# Nanobody designs against an SgcJ/EcaC family oxidoreductase

Target, an SgcJ/EcaC family oxidoreductase from Micrococcales: MTLFSEFTEAFNAHDAAQLADLFTEDANFVNIFGQFMPGRDGIESGHADAFDSRIAVADLNLDKVKVVDVDSEVVVMYGFWTLKQPDGADAALSVPDGSGILTGVAECAGREWRFAAVSNTRVTPAPS

Starting nanobody, numbered sequentially along the chain: EVQLVESGGGLVQAGGSLRLSCVASGIILSNLRIAWYRQPPGNERDWVATIFKKVIAYADSVKGRFTVSRDNAKNTLYLQMNSLEPEDTATYYCWDYKNRIWGQGTLVTVSS

In silico complex, binder last:
């Protein structure tokens, strides 16, 4: 099970503490709105706020993961996701359907991998 | 061992009411993201409602007729269904997003 699979499970559970445990103490997270969440504590509180206020019904699906080795203890990871409302959801209540890419740097300490940094980019159509 | 058990289904006339229960064991329900789904005969499961803490969302088809509530002391989620219609006939399930489990379901039949 990859770190992005665990991230997706915690996100869909709306369990901010479980999500933050995937990160190192000093890790930072940038969401699709460009909001910067500093440290494991900032990652927990930022996601808790989002779960309480604006991400009520959408489900995050992880479509694929790409891993690029930097060295034996550091990798760059890309998590390709889609966000979909359940059928019948009131469109006025939630974040629109869409897709994006979580880019993460993960490091290994002992036998445990954790994110040192994650940035989330929402895919938008390029101007034609 | 985490389990969800639905109950309260039955036969009811159109315009009537029922209250469904989803009792959780092996996990504390109060801060979980939980959903109600329903599966009409011969069809796929349809989303009905989701609750997380104070946030509750409903499918358009049930909005204003169905109400979700929670009793933390009984570790139970409720679905109050009013103004029932024949198209509400389905097996109703609760879904736990954290443990990714379904209950066994409870059948609701609404007669015309």
């Amino acid at each position: 099970m990859t770190l992005f699979s665990e991230f997706t499970e915690a996100f869909n559970a709306h369990d901010a503490a479980q999500l933050a445990d995937l990160f190192t103490e000093d890790a930072n997270f940038v969401n699709i709105f460009g909001q910067f969440m500093p440290g494991r504590d900032g990652i927990e509180s930022g996601h808790a706020d989002a779960f309480d206020s604006r991400i009520a019904v959408a489900d995050l699906n992880l479509d694929k993961v790409k891993v690029v080795d930097v060295d034996s203890e550091v990798v760059v990871m890309y998590g390709f996701w889609t966000l979909k409302q359940p059928d019948g959801a009131d469109a006025a209540l939630s974040v629109p359907d869409g897709s994006g890419i979580l880019t993460g740097v993960a490091e290994c300490a002992g036998r445990e991998w954790r994110f040192a940094a994650v940035s989330n980019t929402r895919v938008t159509p390029a101007p034609s | 061992e985490v389990q969800l058990v639905e109950s309260g289904g039955g036969l009811v006339q159109a315009g009537g009411s029922l209250r469904l229960s989803c009792v959780a064991s092996g996990i504390i329900l109060s801060n979980l993201r939980i959903a109600w789904y329903r599966q009409p005969p011969g069809n796929e499961r349809d989303w009905v409602a989701t609750i997380f803490k104070k946030v509750i969302a409903y499918a358009d088809s049930v909005k204003g007729r169905f109400t979700v509530s929670r009793d933390n002391a009984k570790n139970t989620l409720y679905l109050q269904m009013n103004s029932l219609e024949p198209e509400d006939t389905a097996t109703y399930y609760c879904w736990d997003y954290k443990n990714r489990i379904w209950g066994q379901g409870t059948l609701v039949t609404v007669s015309s």

All structures and binding changes here are computational predictions, not observations.

## CDR2 and CDR3 contacts

V55S+Y97K is predicted to diminish binding sharply relative to the starting design. The binder's Val55 rests on target Ala56, and its Tyr97 grazes target Asn12, Ala13 and Asp59. Both substitutions remove nonpolar bulk, but without a reliable pose neither can be singled out.

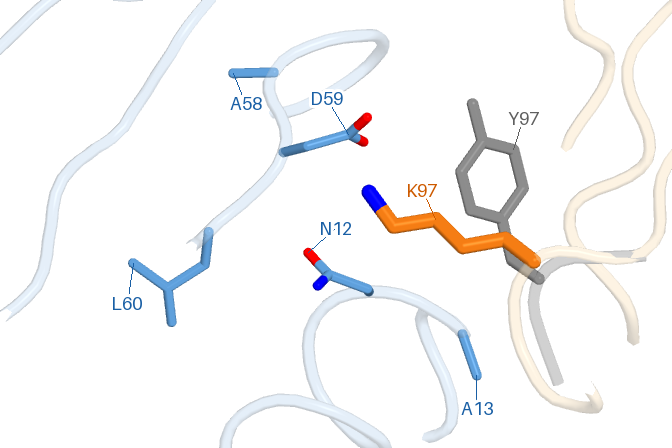
Y97K overlaid on the earlier pose near target Asn12, Ala13 and Asp59, with the old side chain gray, the new one orange and target residues blue. These views use one predicted model apiece and draw its polar contacts as dashes; a bond that most other predictions lack is treated as absent in the text.

F52M+K53T+A59V+Y97R is also predicted to diminish binding greatly. It removes the binder's Phe52 ring from target His14 and Phe51, and threonine cannot keep Lys53's salt bridge to target Asp52. The modelled placement is too uncertain to show any compensation.

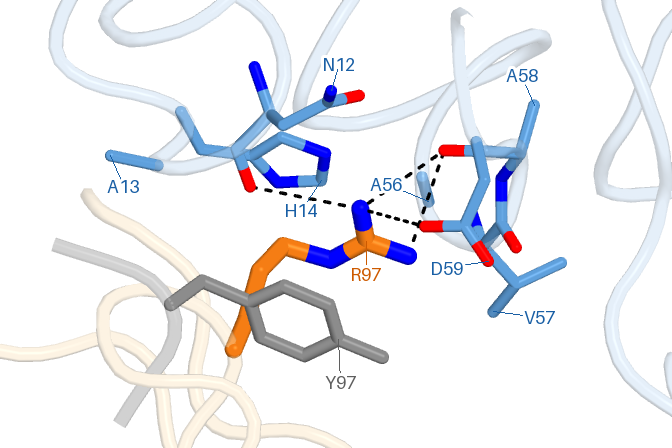
Y97R near target Asn12, Ala13 and Asp59.

With R33H+V55A+Y97F+K98A, predicted binding falls steeply and no dependable pose emerges. The binder's Arg33 hydrogen-bonds to the target backbone at Asn12, Ala56, Val57 and Ala58, lies against His14 and pairs with Asp59. Its Lys98 engages target Ala13, Asp15 and Gln18. Shorter, largely uncharged replacements probably cannot sustain these networks.

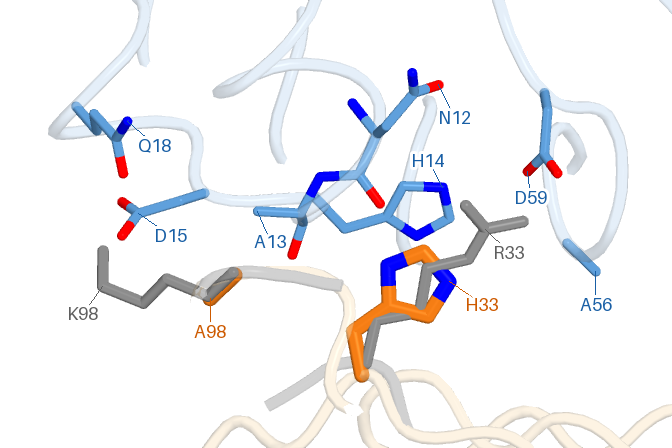
R33H and K98A overlaid on the earlier pose near target His14, Asp15, Gln18 and Asp59.

## Around the target's 86–90 loop and Asp59

L32N+A59R is predicted to boost binding and becomes the running best. The binder's Ala59 only brushes target Gly88, whereas Arg59 packs against it and hydrogen-bonds to the backbone of target Asp87. Binder position 32 makes no steady contact before or after, so arginine's reach is the likelier explanation, though it is not tested alone.

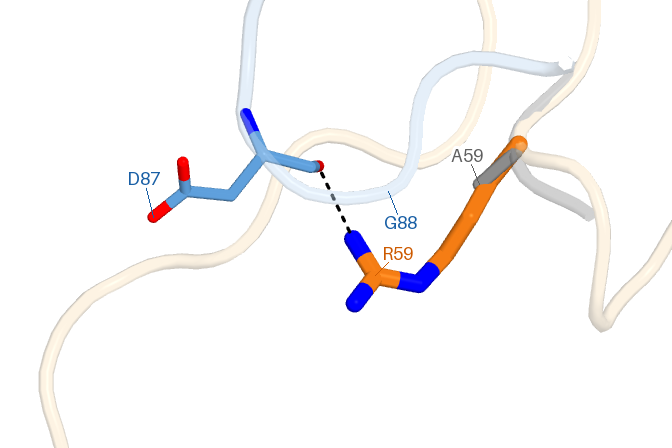
A59R beside target Asp87 and Gly88.

Against this running best, R33T+Y97V is predicted to diminish binding severely, leaving the pose unresolved. Threonine lacks the length and charge with which the binder's Arg33 reaches target Asp59, and valine is much smaller than the tyrosine resting on target Asn12.

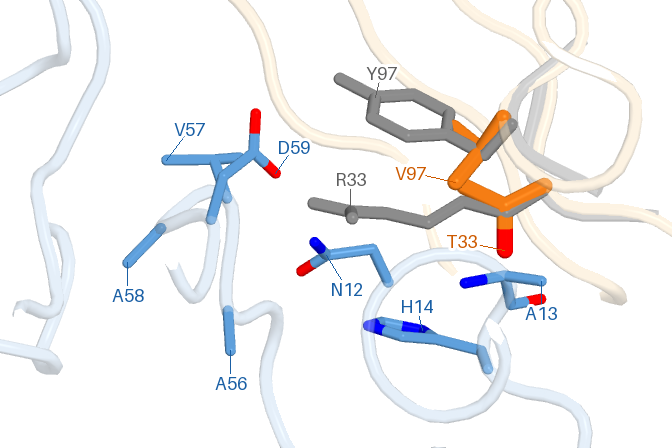
R33T and Y97V overlaid on the earlier pose near target Asn12, His14 and Asp59.

A large predicted loss of binding follows F52Y+V55T+R59A+R100Q. Although no trustworthy pose is available, alanine cannot retain the binder's new bond to target Asp87, and neutral glutamine cannot reproduce Arg100's salt bridge to target Glu9.

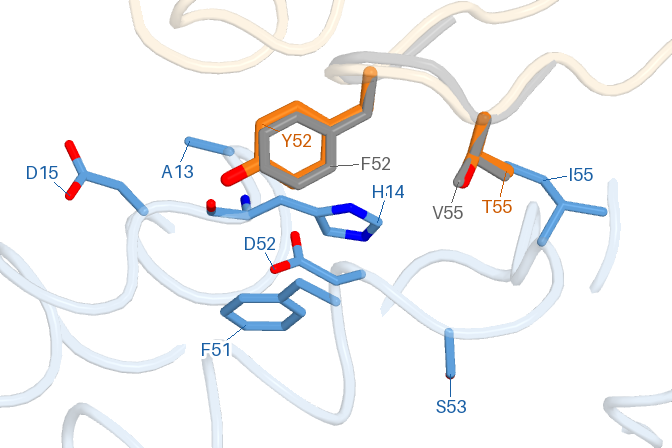
F52Y and V55T overlaid on the earlier pose near target His14, Phe51 and Asp52.

F52W+R59L+Y97S+R100M is likewise predicted to diminish binding strongly, with no settled placement. Leucine and methionine offer bulk but lack the donors and charge that the binder's arginines present to target Asp87 and Glu9. The changes in ring size at binder positions 52 and 97 may add to the cost.

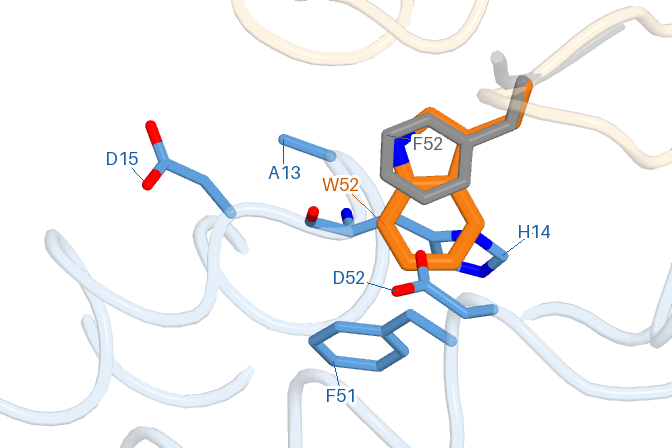
F52W overlaid on the earlier pose near target His14 and Phe51.

For R33E+A57L, the model predicts much weaker binding and cannot place the nanobody reliably. Glutamate would face target Asp59 with a like charge and cannot donate hydrogen bonds to the nearby backbone. Leucine may also crowd target Val57, which the binder's Ala57 already touches.

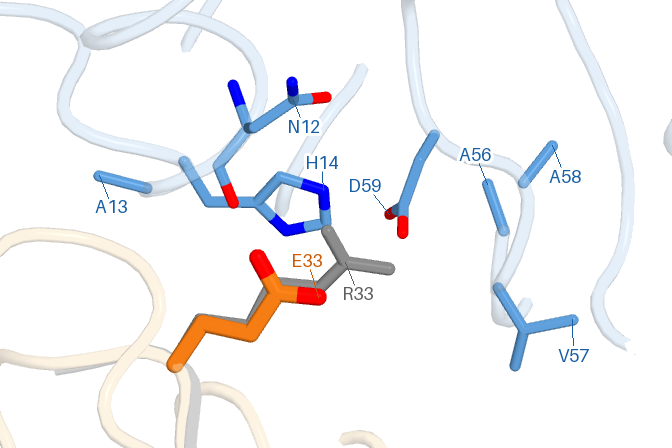
R33E overlaid on the earlier pose near target Asn12, Val57 and Asp59.

## CDR2 and its neighbors

V55I+I56S is predicted to boost binding, and both substitutions are carried forward. The binder's Val55 hardly reaches target Asp52 in the preceding running best, while the longer Ile55 packs against it. Binder position 56 has no lasting contact in either form, which suggests, without proving, that the added packing matters more.

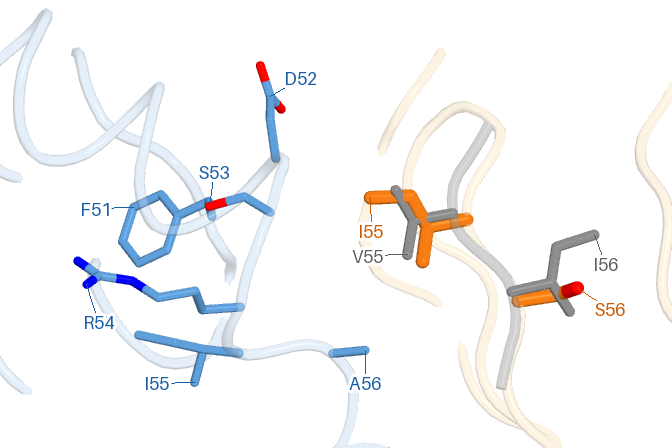
V55I and I56S near target Asp52 and Ala56.

R33Y+T50Q+Y58W+Y97F is predicted to diminish binding heavily and yields no credible pose. In the running best, the binder's Tyr97 now packs on target Asn12, Ala13 and Asp59 and hydrogen-bonds to Asp59. Phenylalanine lacks that hydroxyl and R33Y removes the salt bridge, so target Asp59 probably loses its polar partners.

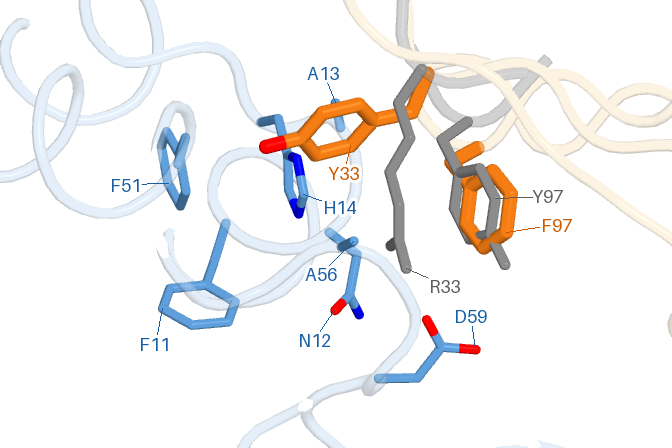
R33Y and Y97F overlaid on the earlier pose near target Asn12, His14 and Asp59.

Predicted binding drops markedly with F52W+R59A, and the placement becomes uncertain. Alanine again gives up the binder's hold on target Asp87, while tryptophan may fit poorly beside target His14 and Phe51. Their contributions cannot be separated.

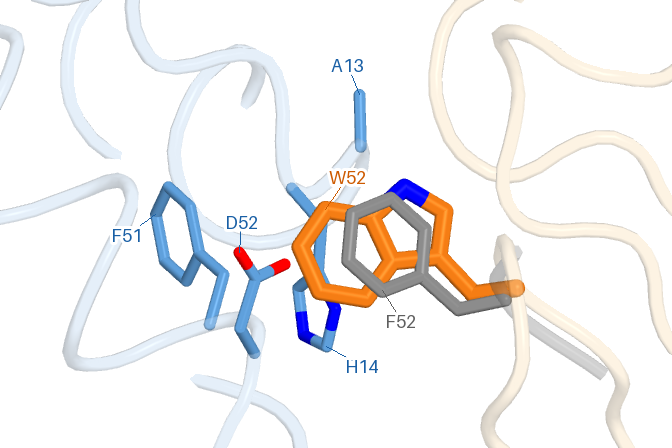
F52W overlaid on the earlier pose near target His14, Phe51 and Asp52.

I28T+I55V+A57V+Y97W is predicted to diminish binding substantially. It shortens the binder side chain lying on target Asp52 and puts a larger ring, without the hydroxyl, beside target Asp59. No reliable pose shows which matters.

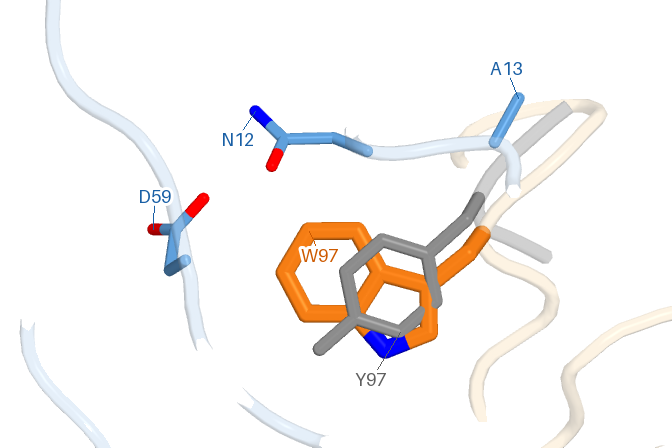
Y97W near target Asn12, Ala13 and Asp59.

R59P+Y97Q brings another large predicted loss, with the pose undetermined. Proline cannot donate a hydrogen bond to target Asp87 and may distort the binder's backbone. Glutamine remains polar but lacks the flat ring that lies on target Asn12 and Ala13.

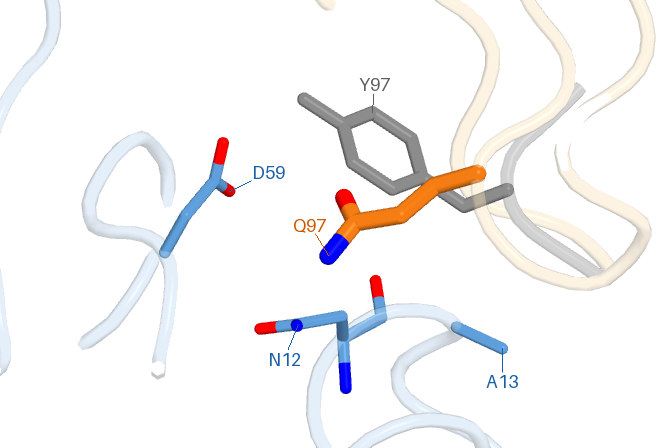
Y97Q overlaid on the earlier pose near target Asn12, Ala13 and Asp59.

F52L+I55N+A57L+R100Y is predicted to diminish binding drastically. The binder gives up the charge paired with target Glu9 and reshapes its CDR2 surface facing target Phe51, Asp52 and Val57. The modelled complex is too doubtful to reveal replacement contacts.

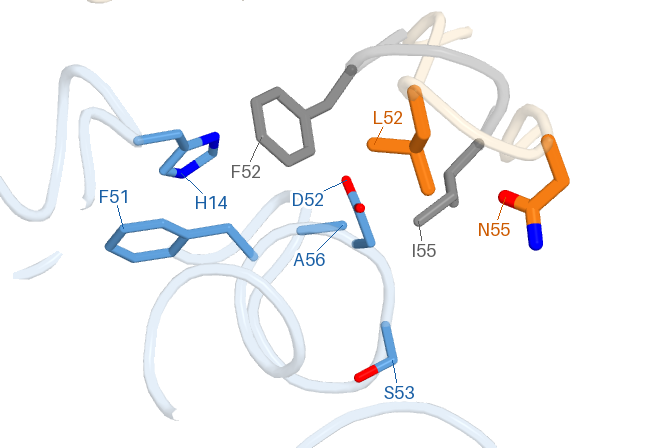
F52L and I55N near target His14, Phe51 and Asp52.

## The surface around target His14 and Asp52

R33S+F52Q is predicted to diminish binding greatly. The binder's Ser33 hydrogen-bonds to target His14 but loses arginine's backbone bonds and salt bridge. Its Gln52 packs on target His14 and Ile55 and bonds to the backbone of Phe51, Arg54 and Ala56. The pose shifts, however, separating binder Lys53 from target Asp52 and binder Tyr97 from target Asn12. The new bonds apparently do not repay these losses.

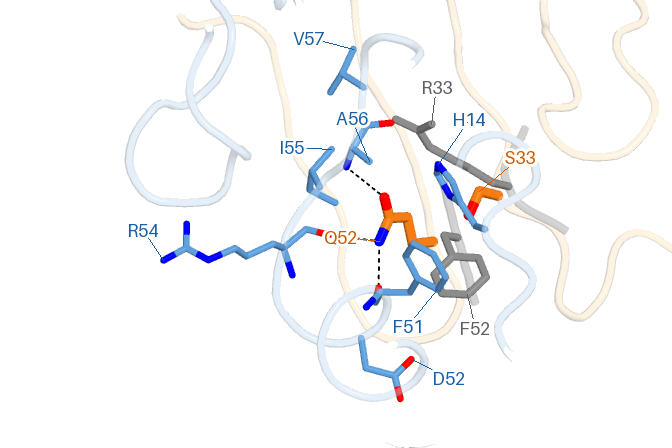
R33S and F52Q near target His14, Phe51, Arg54 and Ala56.

R33K+T50I+F52Y+Y97F leaves predicted binding far weaker, without a convincing pose. Lysine keeps the charge facing target Asp59 but lacks arginine's broad spread of hydrogen-bond donors. Because the binder's Tyr97 also loses its hydroxyl, among other changes, this only hints that charge is insufficient.

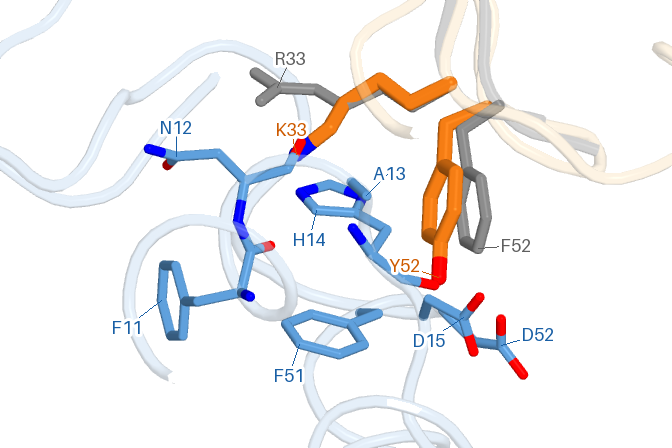
R33K and F52Y overlaid on the earlier pose near target Asn12, His14 and Phe51.

N31F+F52G+K54N+Y58L is predicted to boost binding and becomes the running best. Glycine surrenders the binder's packing on target His14 and Phe51, but binder Asn32 now rests on His14. The binder's Asn54, replacing a lysine with no steady contact, packs against and hydrogen-bonds to target Asp52, while Lys53 loses its salt bridge there.

Elsewhere, binder Lys98 regains its bond to target Gln18, and binder Tyr97 leaves target Ala13. Binder positions 31 and 58 form no stable contacts. The Phe52 ring is thus dispensable in this combination. Glycine may let the loop settle differently, which larger replacements might not allow, but no substitution is isolated.

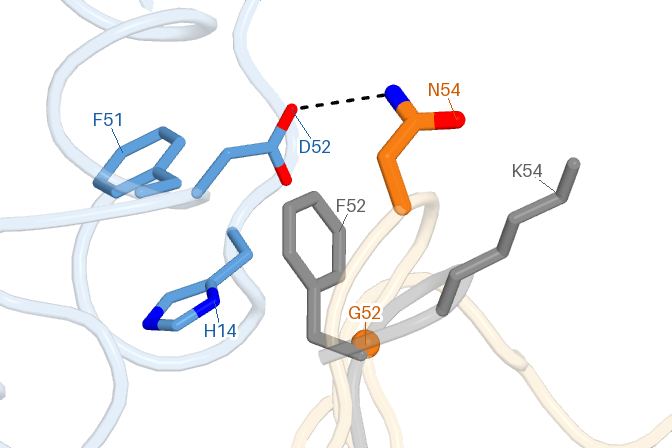
F52G and K54N near target His14, Phe51 and Asp52.

## The target's acidic side chains and loop backbone

T50S+K98D is predicted to diminish binding steeply, and no firm pose results. The binder's Thr50 only skims target Ala56 and Val57. Charge reversal is the likelier cause, since aspartate replaces a lysine that pairs with target Asp15 and bonds to Gln18.

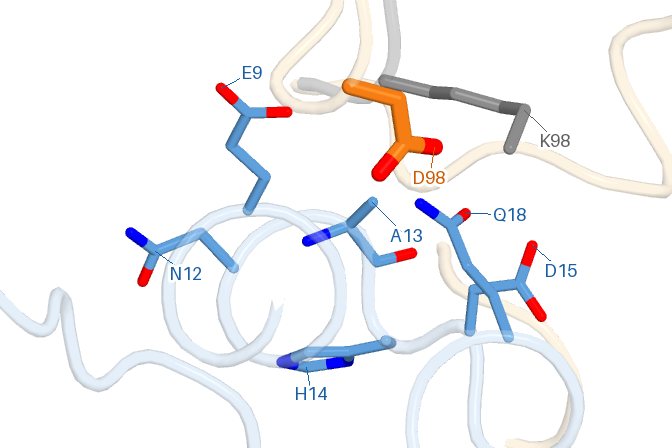
K98D overlaid on the earlier pose near target Ala13, Asp15 and Gln18.

With I55K+R59T, the prediction is again for much weaker binding. The binder's Lys55 still packs on target Asp52 and bonds to its backbone, but forms no salt bridge and loses isoleucine's contact with target Ala56. Its Thr59 scarcely reaches target Asp87 and Gly88, forfeiting arginine's hydrogen bond. Binder Asp60 no longer sits close to the like charge of target Asp90, but that relief appears insufficient.

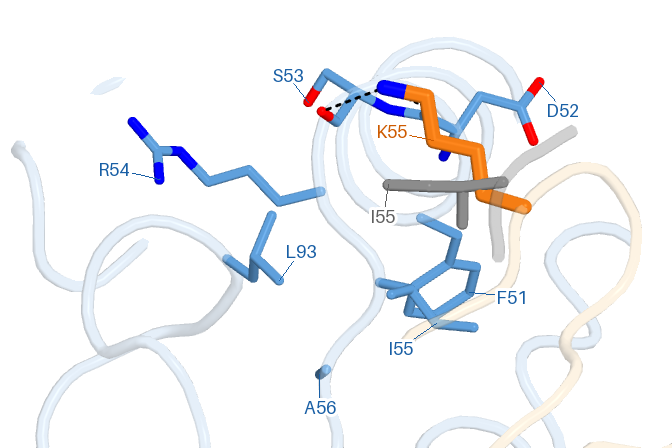
I55K near target Asp52 and Ala56.

## The resulting interface

The best design overall carries N31F+L32N+F52G+K54N+V55I+I56S+Y58L+A59R. It is predicted to boost binding greatly over the start, and its modelled interface is well defined.

Final sequence: EVQLVESGGGLVQAGGSLRLSCVASGIILSFNRIAWYRQPPGNERDWVATIGKNISALRDSVKGRFTVSRDNAKNTLYLQMNSLEPEDTATYYCWDYKNRIWGQGTLVTVSS

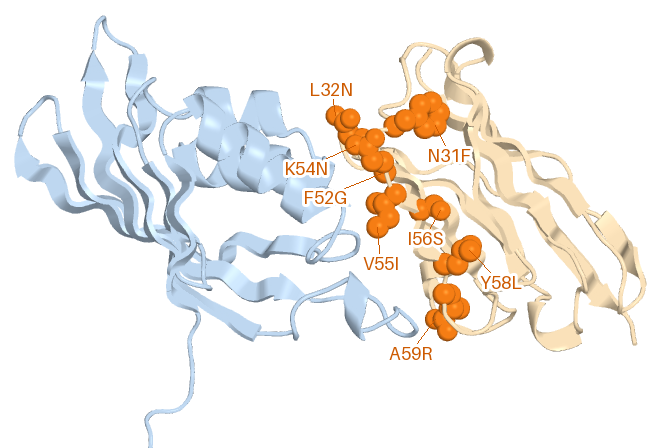
The final complex, with the target pale blue, the binder pale orange and side chains that differ from the start shown as orange spheres.

The predictions favor a binder that meets the target's acidic residues and exposed backbone with long, positive hydrogen-bond donors. Binder Arg33 engages target Asp59 and the backbone of Asn12, Val57 and Ala58. Binder Lys98 pairs with target Asp15, Arg100 with target Glu9, and Arg59 bonds to the backbone of target Asp87.

Around these, the model favors tyrosine at binder position 97 against target Asn12, asparagine at 32 against target His14, and Asn54 with nonpolar Ile55 against target Asp52, accompanied by Gly52. The binder's framework also contributes, though it is never varied: Trp47 packs on target Val57, Pro86 and Ala89, Asp60 makes a backbone bond to target Gly88, and Lys63 pairs with target Asp90.

The predictions argue against acidic residues at binder positions 33 and 98, and more broadly against replacing Arg33, Arg59, Tyr97, Lys98 or Arg100. Every design altering Arg33 or Tyr97 fares much worse, even with similar side chains. Since substitutions always come in groups, these preferences remain inferences from combinations.